Biochemist: The target is a bacterial diadenosine hexaphosphate hydrolase, and we start from a helical minibinder of 93 residues.

Target: MGYIADLRKLVGTRPLIVAGAGVVVLDSHDRVLLGHRTDNGFWGLPGGAMEPGESFEEAARREVFEETGLTVGELVLLTLYSGAELFYEYPHGDQIYNVGAIFLTREVSGEPKADADETRELRYFSIPELPMNNGPVEQFVFNLLKEKHAKGEL

Starting binder: SKYKVLSLDELRRLKKVVKETLERYKAAGGDPGAVPDEEIKRLMEAMGDVFDQMDDFLPEHGGPNPDNELFRLLKETMDLNAKVMYYYRQPKR

Co-folded model of the target and the binder:
Amino acid sequence: MGYIADLRKLVGTRPLIVAGAGVVVLDSHDRVLLGHRTDNGFWGLPGGAMEPGESFEEAARREVFEETGLTVGELVLLTLYSGAELFYEYPHGDQIYNVGAIFLTREVSGEPKADADETRELRYFSIPELPMNNGPVEQFVFNLLKEKHAKGEL
Amino acid sequence: SKYKVLSLDELRRLKKVVKETLERYKAAGGDPGAVPDEEIKRLMEAMGDVFDQMDDFLPEHGGPNPDNELFRLLKETMDLNAKVMYYYRQPKR
Repeated sequence: MGYIADLRKLVGTRPLIVAGAGVVVLDSHDRVLLGHRTDNGFWGLPGGAMEPGESFEEAARREVFEETGLTVGELVLLTLYSGAELFYEYPHGDQIYNVGAIFLTREVSGEPKADADETRELRYFSIPELPMNNGPVEQFVFNLLKEKHAKGEL
Repeated sequence: SKYKVLSLDELRRLKKVVKETLERYKAAGGDPGAVPDEEIKRLMEAMGDVFDQMDDFLPEHGGPNPDNELFRLLKETMDLNAKVMYYYRQPKR
């Protein structure tokens, strides 16, 4: 039972601010590592909710390792996400506003191994060909990456 | 890769099963135990074919095609399944 689930017992469906971290992992050809999610079938960034006491970087490293088996080196802040468009209402009425940080790294070691419970497959995608995703965080980050790629700023 | 290609009729039937499963969770007030785990595991196996077939609409293959009935059915089924999986993953009460 996780931190957010414990809070729901106390506050019910009221909006919670849920902090998270994710990572754009680039290979030597500037392709982005994505995971094919078992729950919704979209390709998403490694990442997830922070645990109490973690820094953004600690959460990012933990989530990458848990989901992909990779150890990442230097993390550079790419962007923050927050605001009204990060609102989500679960079917049961629970409400959240996602906030957090997305990092970028080119420093990875190990062999990618998908966590079969959550990830069907891991794959690198070129930035111009990043796939459809229905998540607002991925939509924002993918558009940002495409803009930066087109300007030569990565 | 050699994946099963679902016909439109097969996909409509699967979508109906996913929708009915979602309604069972809703009728039980969101109780994650309302649908047996092994039934959800069978649904997840069936959804694998949907997810694989959606790869035909990756950008390298021309991308999303909202005018295509197959694409619309795949996406609608995926969206419903995501809601089922939300209930399935909740801690049991």

Where does it sit?

Structural biologist: The binder's second and third helices lie against the target's Thr38 to Phe42 stretch, with Arg120, Pro91, His92 and the region around Met132 also involved. All structures and outcomes here are computed, and nothing has been made or measured. Each variant is compared with the template, the best design so far, which changes only when a variant scores above it.

Biochemist: What do Y86I and P91A do together? Binder Tyr86 rests against target Tyr90, Pro91 and His92, and the binder's own Pro91 against target Met1 and Ala5.

Structural biologist: Predicted affinity hardly moves. Ile86 keeps target Tyr90 and Pro91 but lets go of His92, while Ala91 has no lasting contact. The lost contacts appear dispensable in this pose.

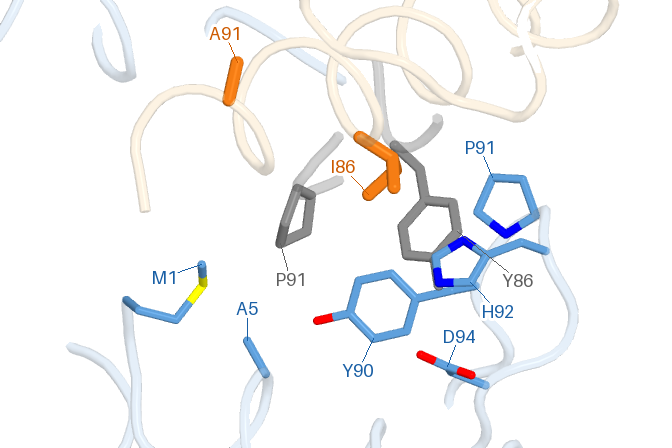
Y86I and P91A near target Met1, Ala5 and Tyr90 to His92, with old side chains gray, new ones orange and target residues blue. Here and below, any dashes link polar atoms that lie close in one sampled model; the text counts only contacts that most of the models share.

Biochemist: And D55N? Asp55, in the binder's second helix, only grazes target His36 and Trp43.

Structural biologist: It scores far below the template, even though Asn55 forms a hydrogen bond to target Trp43. The contacts don't explain that. Since the amide is nearly the same size, the missing negative charge may matter.

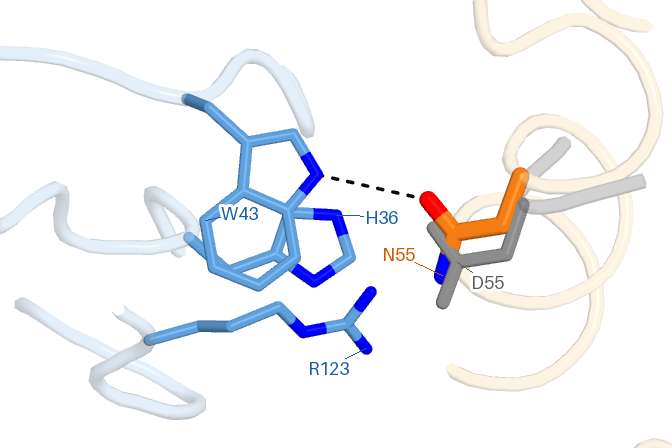
D55N beside target His36, Trp43 and Arg123.

Biochemist: P64M changes a binder loop proline that leans on target Met132. What follows?

Structural biologist: The modelled interaction gets weaker. Met64 finds no stable partner, and binder Phe51 loses target Arg120, although binder Met44 gains Thr38 and Asp117. Proline restricts the backbone, so it may help shape this loop.

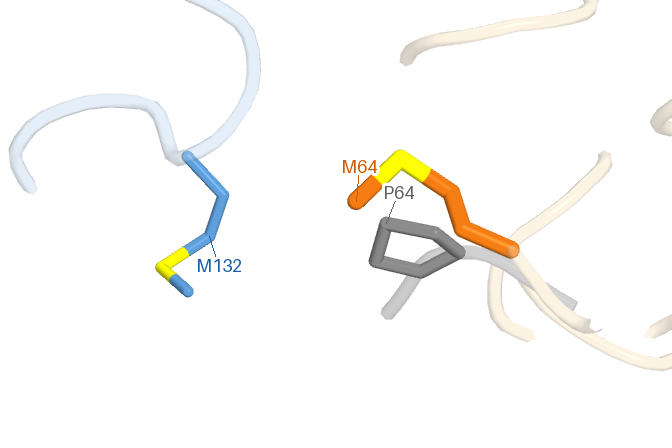
P64M near target Met132, with the old binder laid onto the new pose.

Biochemist: How about F51N with P59Y? In the second helix, Phe51 lies against target Thr38, Asn40, Gly41 and Arg120, and Pro59 against Glu129 and Pro131.

Structural biologist: Predicted affinity falls sharply, and the binder cannot be placed with confidence. Trading a broad ring for a small polar amide could remove an anchor, but the proline substitution may contribute too.

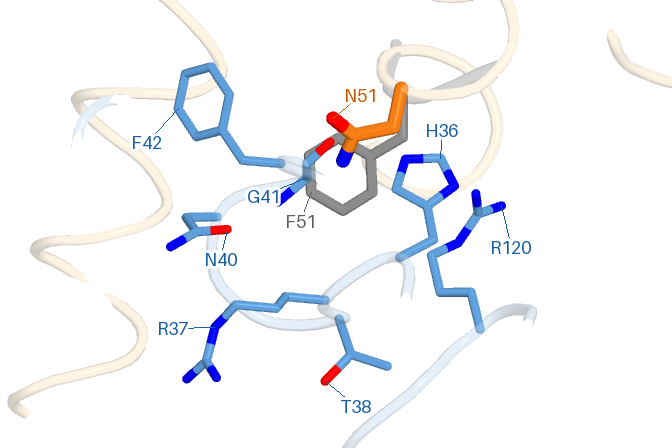
F51N laid onto the earlier pose, near target Thr38, Asn40, Gly41 and Arg120.

Biochemist: F57Y adds a hydroxyl to a second-helix residue that has no regular contact with the target. What happens?

Structural biologist: This variant scores far above the template and replaces it. Tyr57 also stays off the target, but the pose shifts. Binder Leu58 moves from target Phe125 to Met132, binder Asp55 gains a hydrogen bond to target Asn133, and binder Met44 meets target Thr38. The effect is presumably indirect, perhaps through how the helices settle together.

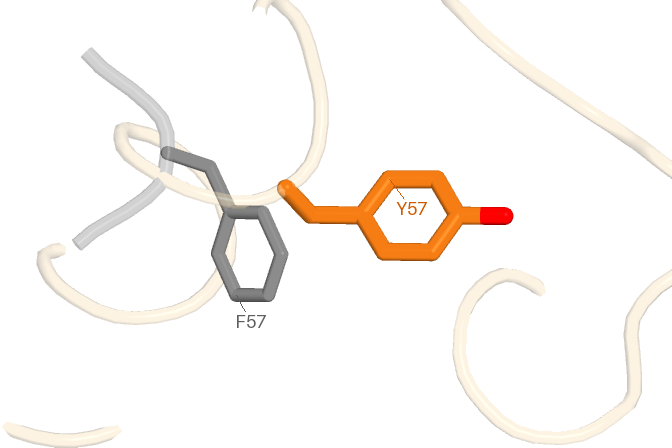
F57Y, with no target residue close enough to draw.

Biochemist: With Tyr57 in place, what about D55E and A82N? Asp55 now hydrogen-bonds to target Trp43 and Asn133. Ala82, in the third helix, nestles against target Asp39 and Asn40, sharing a backbone hydrogen bond with Asp39.

Structural biologist: The modelled interaction becomes much weaker. Glu55 holds no partner, and Asn82 ends up at target Phe87 to Glu89, a different patch. Both side chains are longer and may overfill close-fitting spots, though their effects can't be separated.

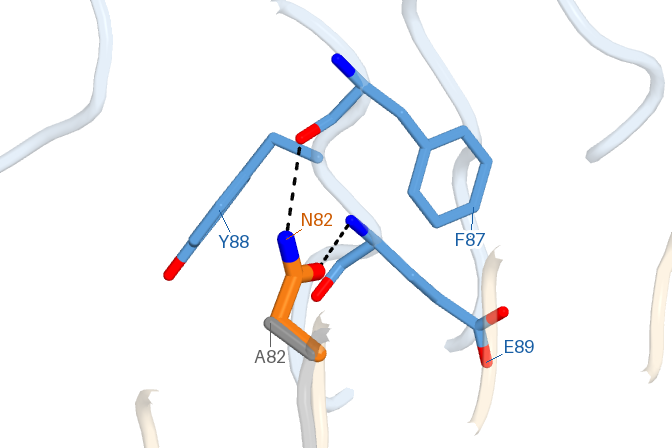
A82N near target Phe87, Tyr88 and Glu89, with the old binder laid onto the new pose.

Biochemist: D55Y with Y86N replaces that same aspartate, plus the tyrosine that lies along target Tyr90 to His92 and hydrogen-bonds to His92. How does it fare?

Structural biologist: It scores below the template. In a shifted pose, Tyr55 touches target His36, Trp43 and Pro131 and bonds to the Gly41 backbone, while Asn86 bonds to target Tyr88. Binder Leu58 leaves target Met132 and Asn133, so the new contacts may not repay those given up.

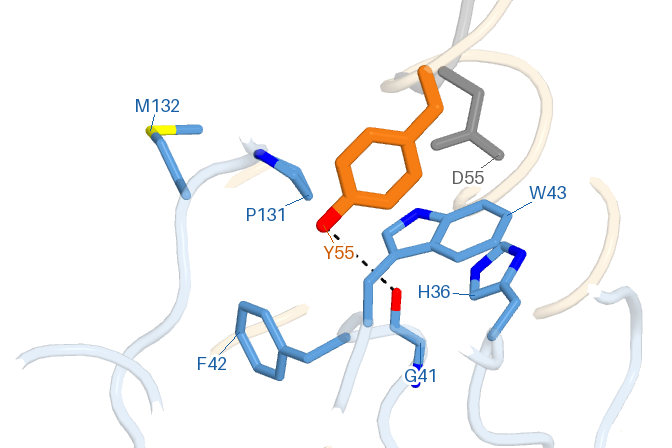
D55Y near target His36, Gly41, Trp43 and Pro131, with the old binder laid onto the new pose.

Biochemist: What of F51W and Y87I? Phe51 still covers target Thr38, Asn40, Gly41 and Arg120, and binder Tyr87 touches target Pro91.

Structural biologist: There is a large fall in predicted affinity. Both new residues keep the old partners, yet the pose moves, separating binder Asp55 from target Asn133 and binder Leu58 from target Met132. The bulkier indole might displace the helix, but Ile87 could share the blame.

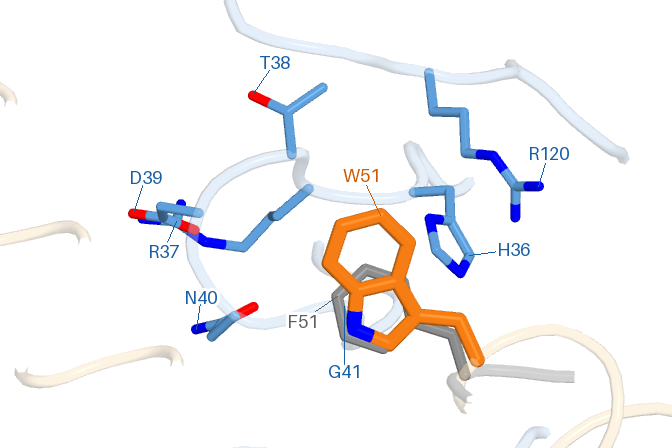
F51W beside target Thr38, Asn40, Gly41 and Arg120.

Biochemist: K26E reverses a charge in the binder's first helix, where the lysine has no steady hold on the target. Does it register?

Structural biologist: The modelled interaction weakens greatly. Glu26 is also off the interface, and the small rearrangement around target His92 hardly explains the result. The target is acidic overall, so long-range repulsion is possible, as is an effect on the binder's fold.

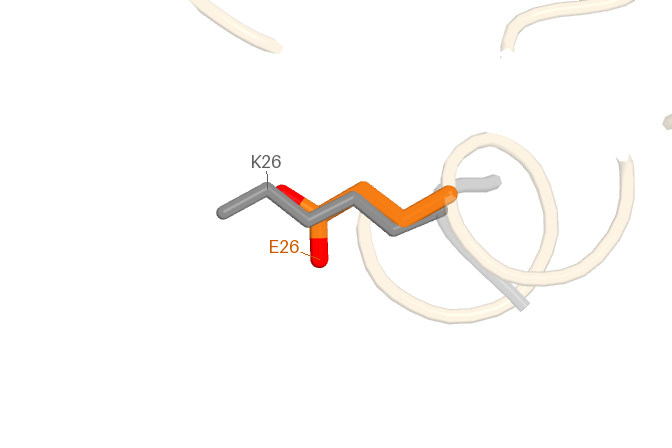
K26E, with no target residue within drawing range.

Biochemist: And K83M, at a third-helix lysine resting on target Pro91?

Structural biologist: It scores about level with the template. Met83 keeps that contact, while neighbouring contacts reshuffle. The proline probably meets the hydrocarbon part of either side chain, making the charge unimportant.

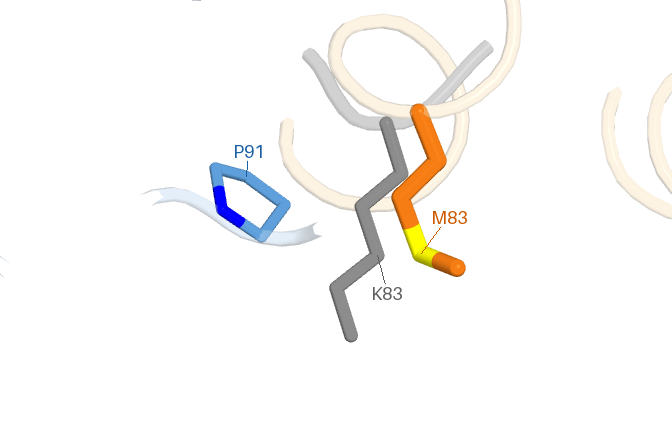
K83M beside target Pro91.

Biochemist: Suppose K83M comes with M78R. Met78, in the same helix, only brushes target Asp39, Asn40, Gly41 and Asn133.

Structural biologist: Predicted affinity rises, and both substitutions enter the template. Arg78 lies against target Asn40 and Phe42, and Met83 stays on Pro91. Since K83M alone changed little, the arginine probably supplies the gain. Its long chain and flat, charged tip suit a surface offering an amide and an aromatic ring.

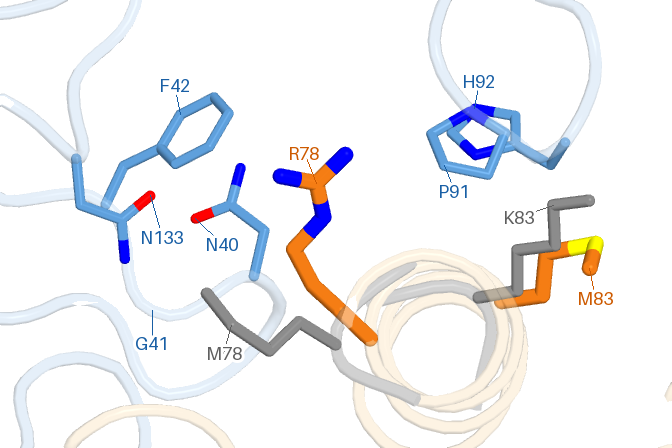
M78R and K83M near target Asn40, Phe42 and Pro91.

Biochemist: What do P64D and Y86H do to this template? Binder Pro64 now has no persistent target contact, and Tyr86 leans on target His92.

Structural biologist: The pair scores far below it. His86 retains target His92 and Asp64 gains no partner, but binder Asp55 and Leu58 both lose target Asn133, and Leu58 also loses Met132. An altered loop could unsettle the nearby helix, though the histidine's part is unresolved.

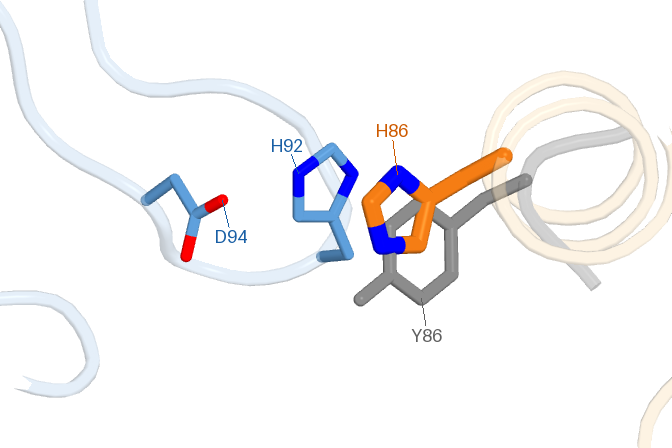
Y86H beside target His92 and Asp94.

Biochemist: What if Y86F simply removes the hydroxyl from that ring against target His92?

Structural biologist: The modelled interaction is essentially unchanged, so Tyr86 stays. Phe86 makes the same contact, suggesting that the hydroxyl contributes little.

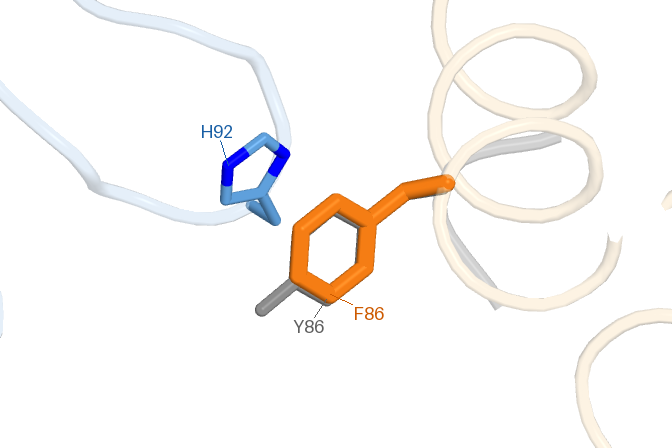
Y86F beside target His92.

Biochemist: Consider G48R with M54E, both in the second helix. Gly48 just reaches target Arg120, and Met54 skims target Asn133.

Structural biologist: Predicted affinity drops steeply. Arg48 presses against target Arg120, bringing positive charges together, and Glu54 has no lasting partner. Binder Asp55 also loses its hydrogen bonds to the target. Repulsion is a plausible cause, as is losing methionine's nonpolar bulk.

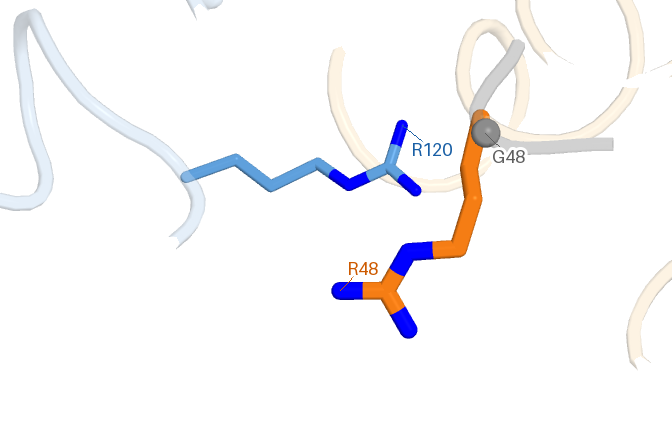
G48R beside target Arg120.

Biochemist: How does L58Q do? That binder leucine sits against target Met132 and Asn133.

Structural biologist: It scores far below the template. Gln58 holds neither residue, binder Pro59 comes off target Met132, and binder Arg78 comes off Phe42. A polar amide probably can't replace leucine's hydrophobic fit against methionine.

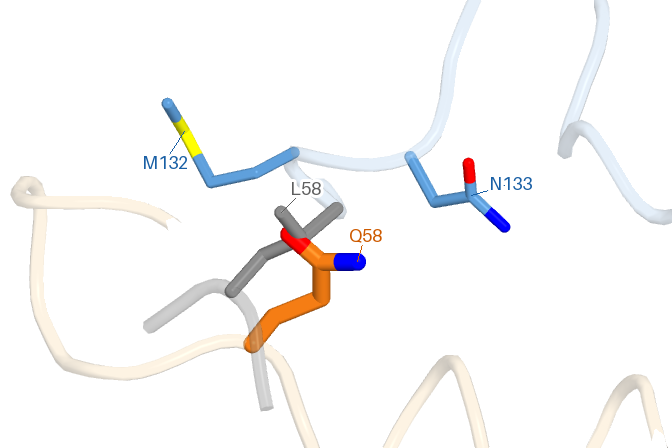
L58Q near target Met132 and Asn133.

Biochemist: What about F51L with Y86F? The original rings contact the target's Thr38, Asn40, Gly41 and Arg120, and its His92, respectively.

Structural biologist: The modelled interaction is far weaker. Leu51 keeps only target Gly41, while Phe86 stays on His92. Binder Arg78 loses target Phe42, and binder Ala82 loses its backbone bond to Asp39. Y86F was neutral by itself, so suspicion falls on the leucine.

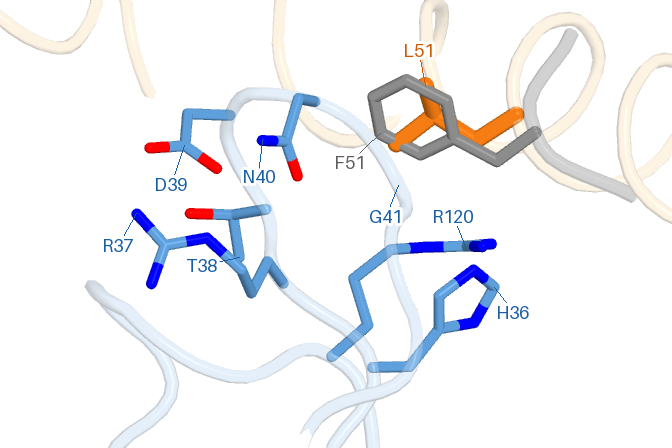
F51L, in the variant with Y86F, near target Thr38, Asn40, Gly41 and Arg120.

Biochemist: And F51L alone, replacing that same ring?

Structural biologist: Predicted affinity falls, though less than with the pair. Leu51 reaches target Thr38 and Gly41 but not Asn40 or Arg120, and binder Arg78 again leaves target Phe42. Leucine seems too small to span this surface. The pair's larger loss suggests that a neutral substitution can become costly beside another.

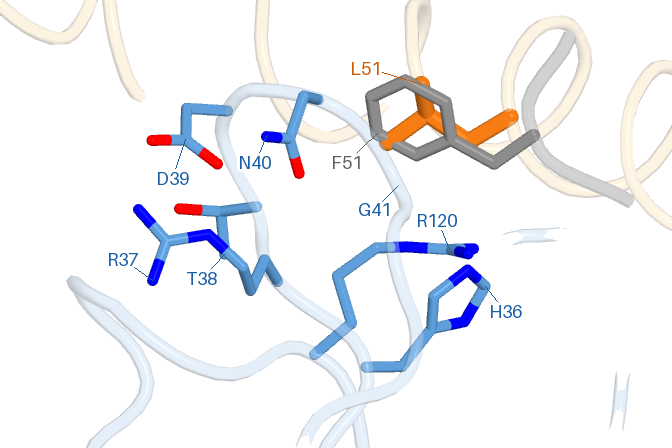
F51L alone, near target Thr38, Asn40, Gly41 and Arg120.

Biochemist: Y86D puts a carboxylate where the tyrosine meets target His92. What results?

Structural biologist: It scores far below the template. The pose shifts, with Asp86 bonding to target Tyr88 and touching Pro91, while binder Met44 and Phe51 lose target Thr38. As isoleucine and phenylalanine were tolerated here, the position probably prefers nonpolar bulk.

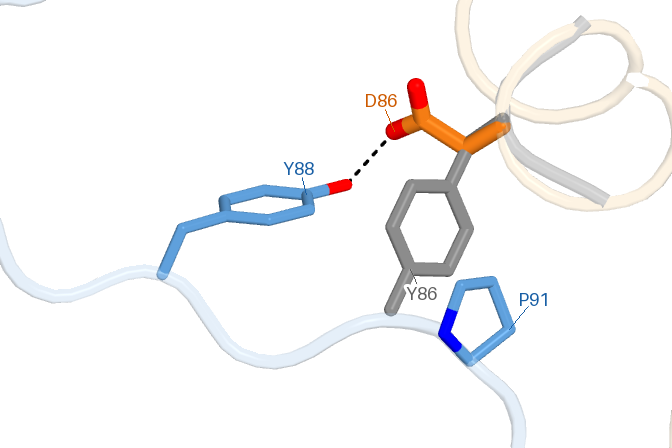
Y86D near target Tyr88 and Pro91, with the old binder laid onto the new pose.

Biochemist: Which design comes out best overall?

Structural biologist: The one carrying F57Y, M78R and K83M. It scores far above the starting binder, with a confidently predicted interface.

Final binder: SKYKVLSLDELRRLKKVVKETLERYKAAGGDPGAVPDEEIKRLMEAMGDVFDQMDDYLPEHGGPNPDNELFRLLKETRDLNAMVMYYYRQPKR

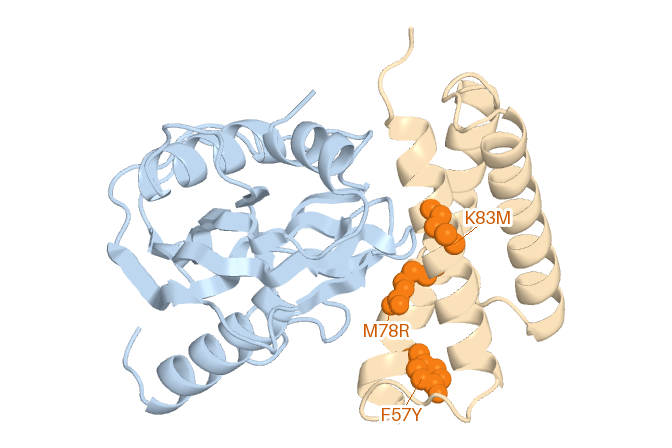
The final complex, with the target pale blue, the binder pale orange and side chains that differ from the start as orange spheres.

Biochemist: So what does this target want from a binder?

Structural biologist: In the second helix, the predictions favor phenylalanine at 51 across target Thr38, Asn40, Gly41 and Arg120, aspartate at 55 bonding to Trp43 and Asn133, and leucine at 58 against Met132. Tyrosine is preferred at 57, although it stays off the target.

In the third helix, they favor arginine at 78 against target Asn40 and Phe42, and a large, mostly nonpolar side chain at 86 by His92. Position 83 accepts lysine or methionine. Binder Asp52 and Arg89 form salt bridges with target Arg120 and Asp39, and binder Ala82 fits closely against Asp39, but none was varied alone.

The predictions argue against shrinking binder Phe51, neutralizing Asp55, making Leu58 polar, replacing Pro64, or putting an acid at 26 or 86. Larger residues at 51 and 82, and a positive charge facing target Arg120, also look unfavorable, though that evidence comes only from paired substitutions.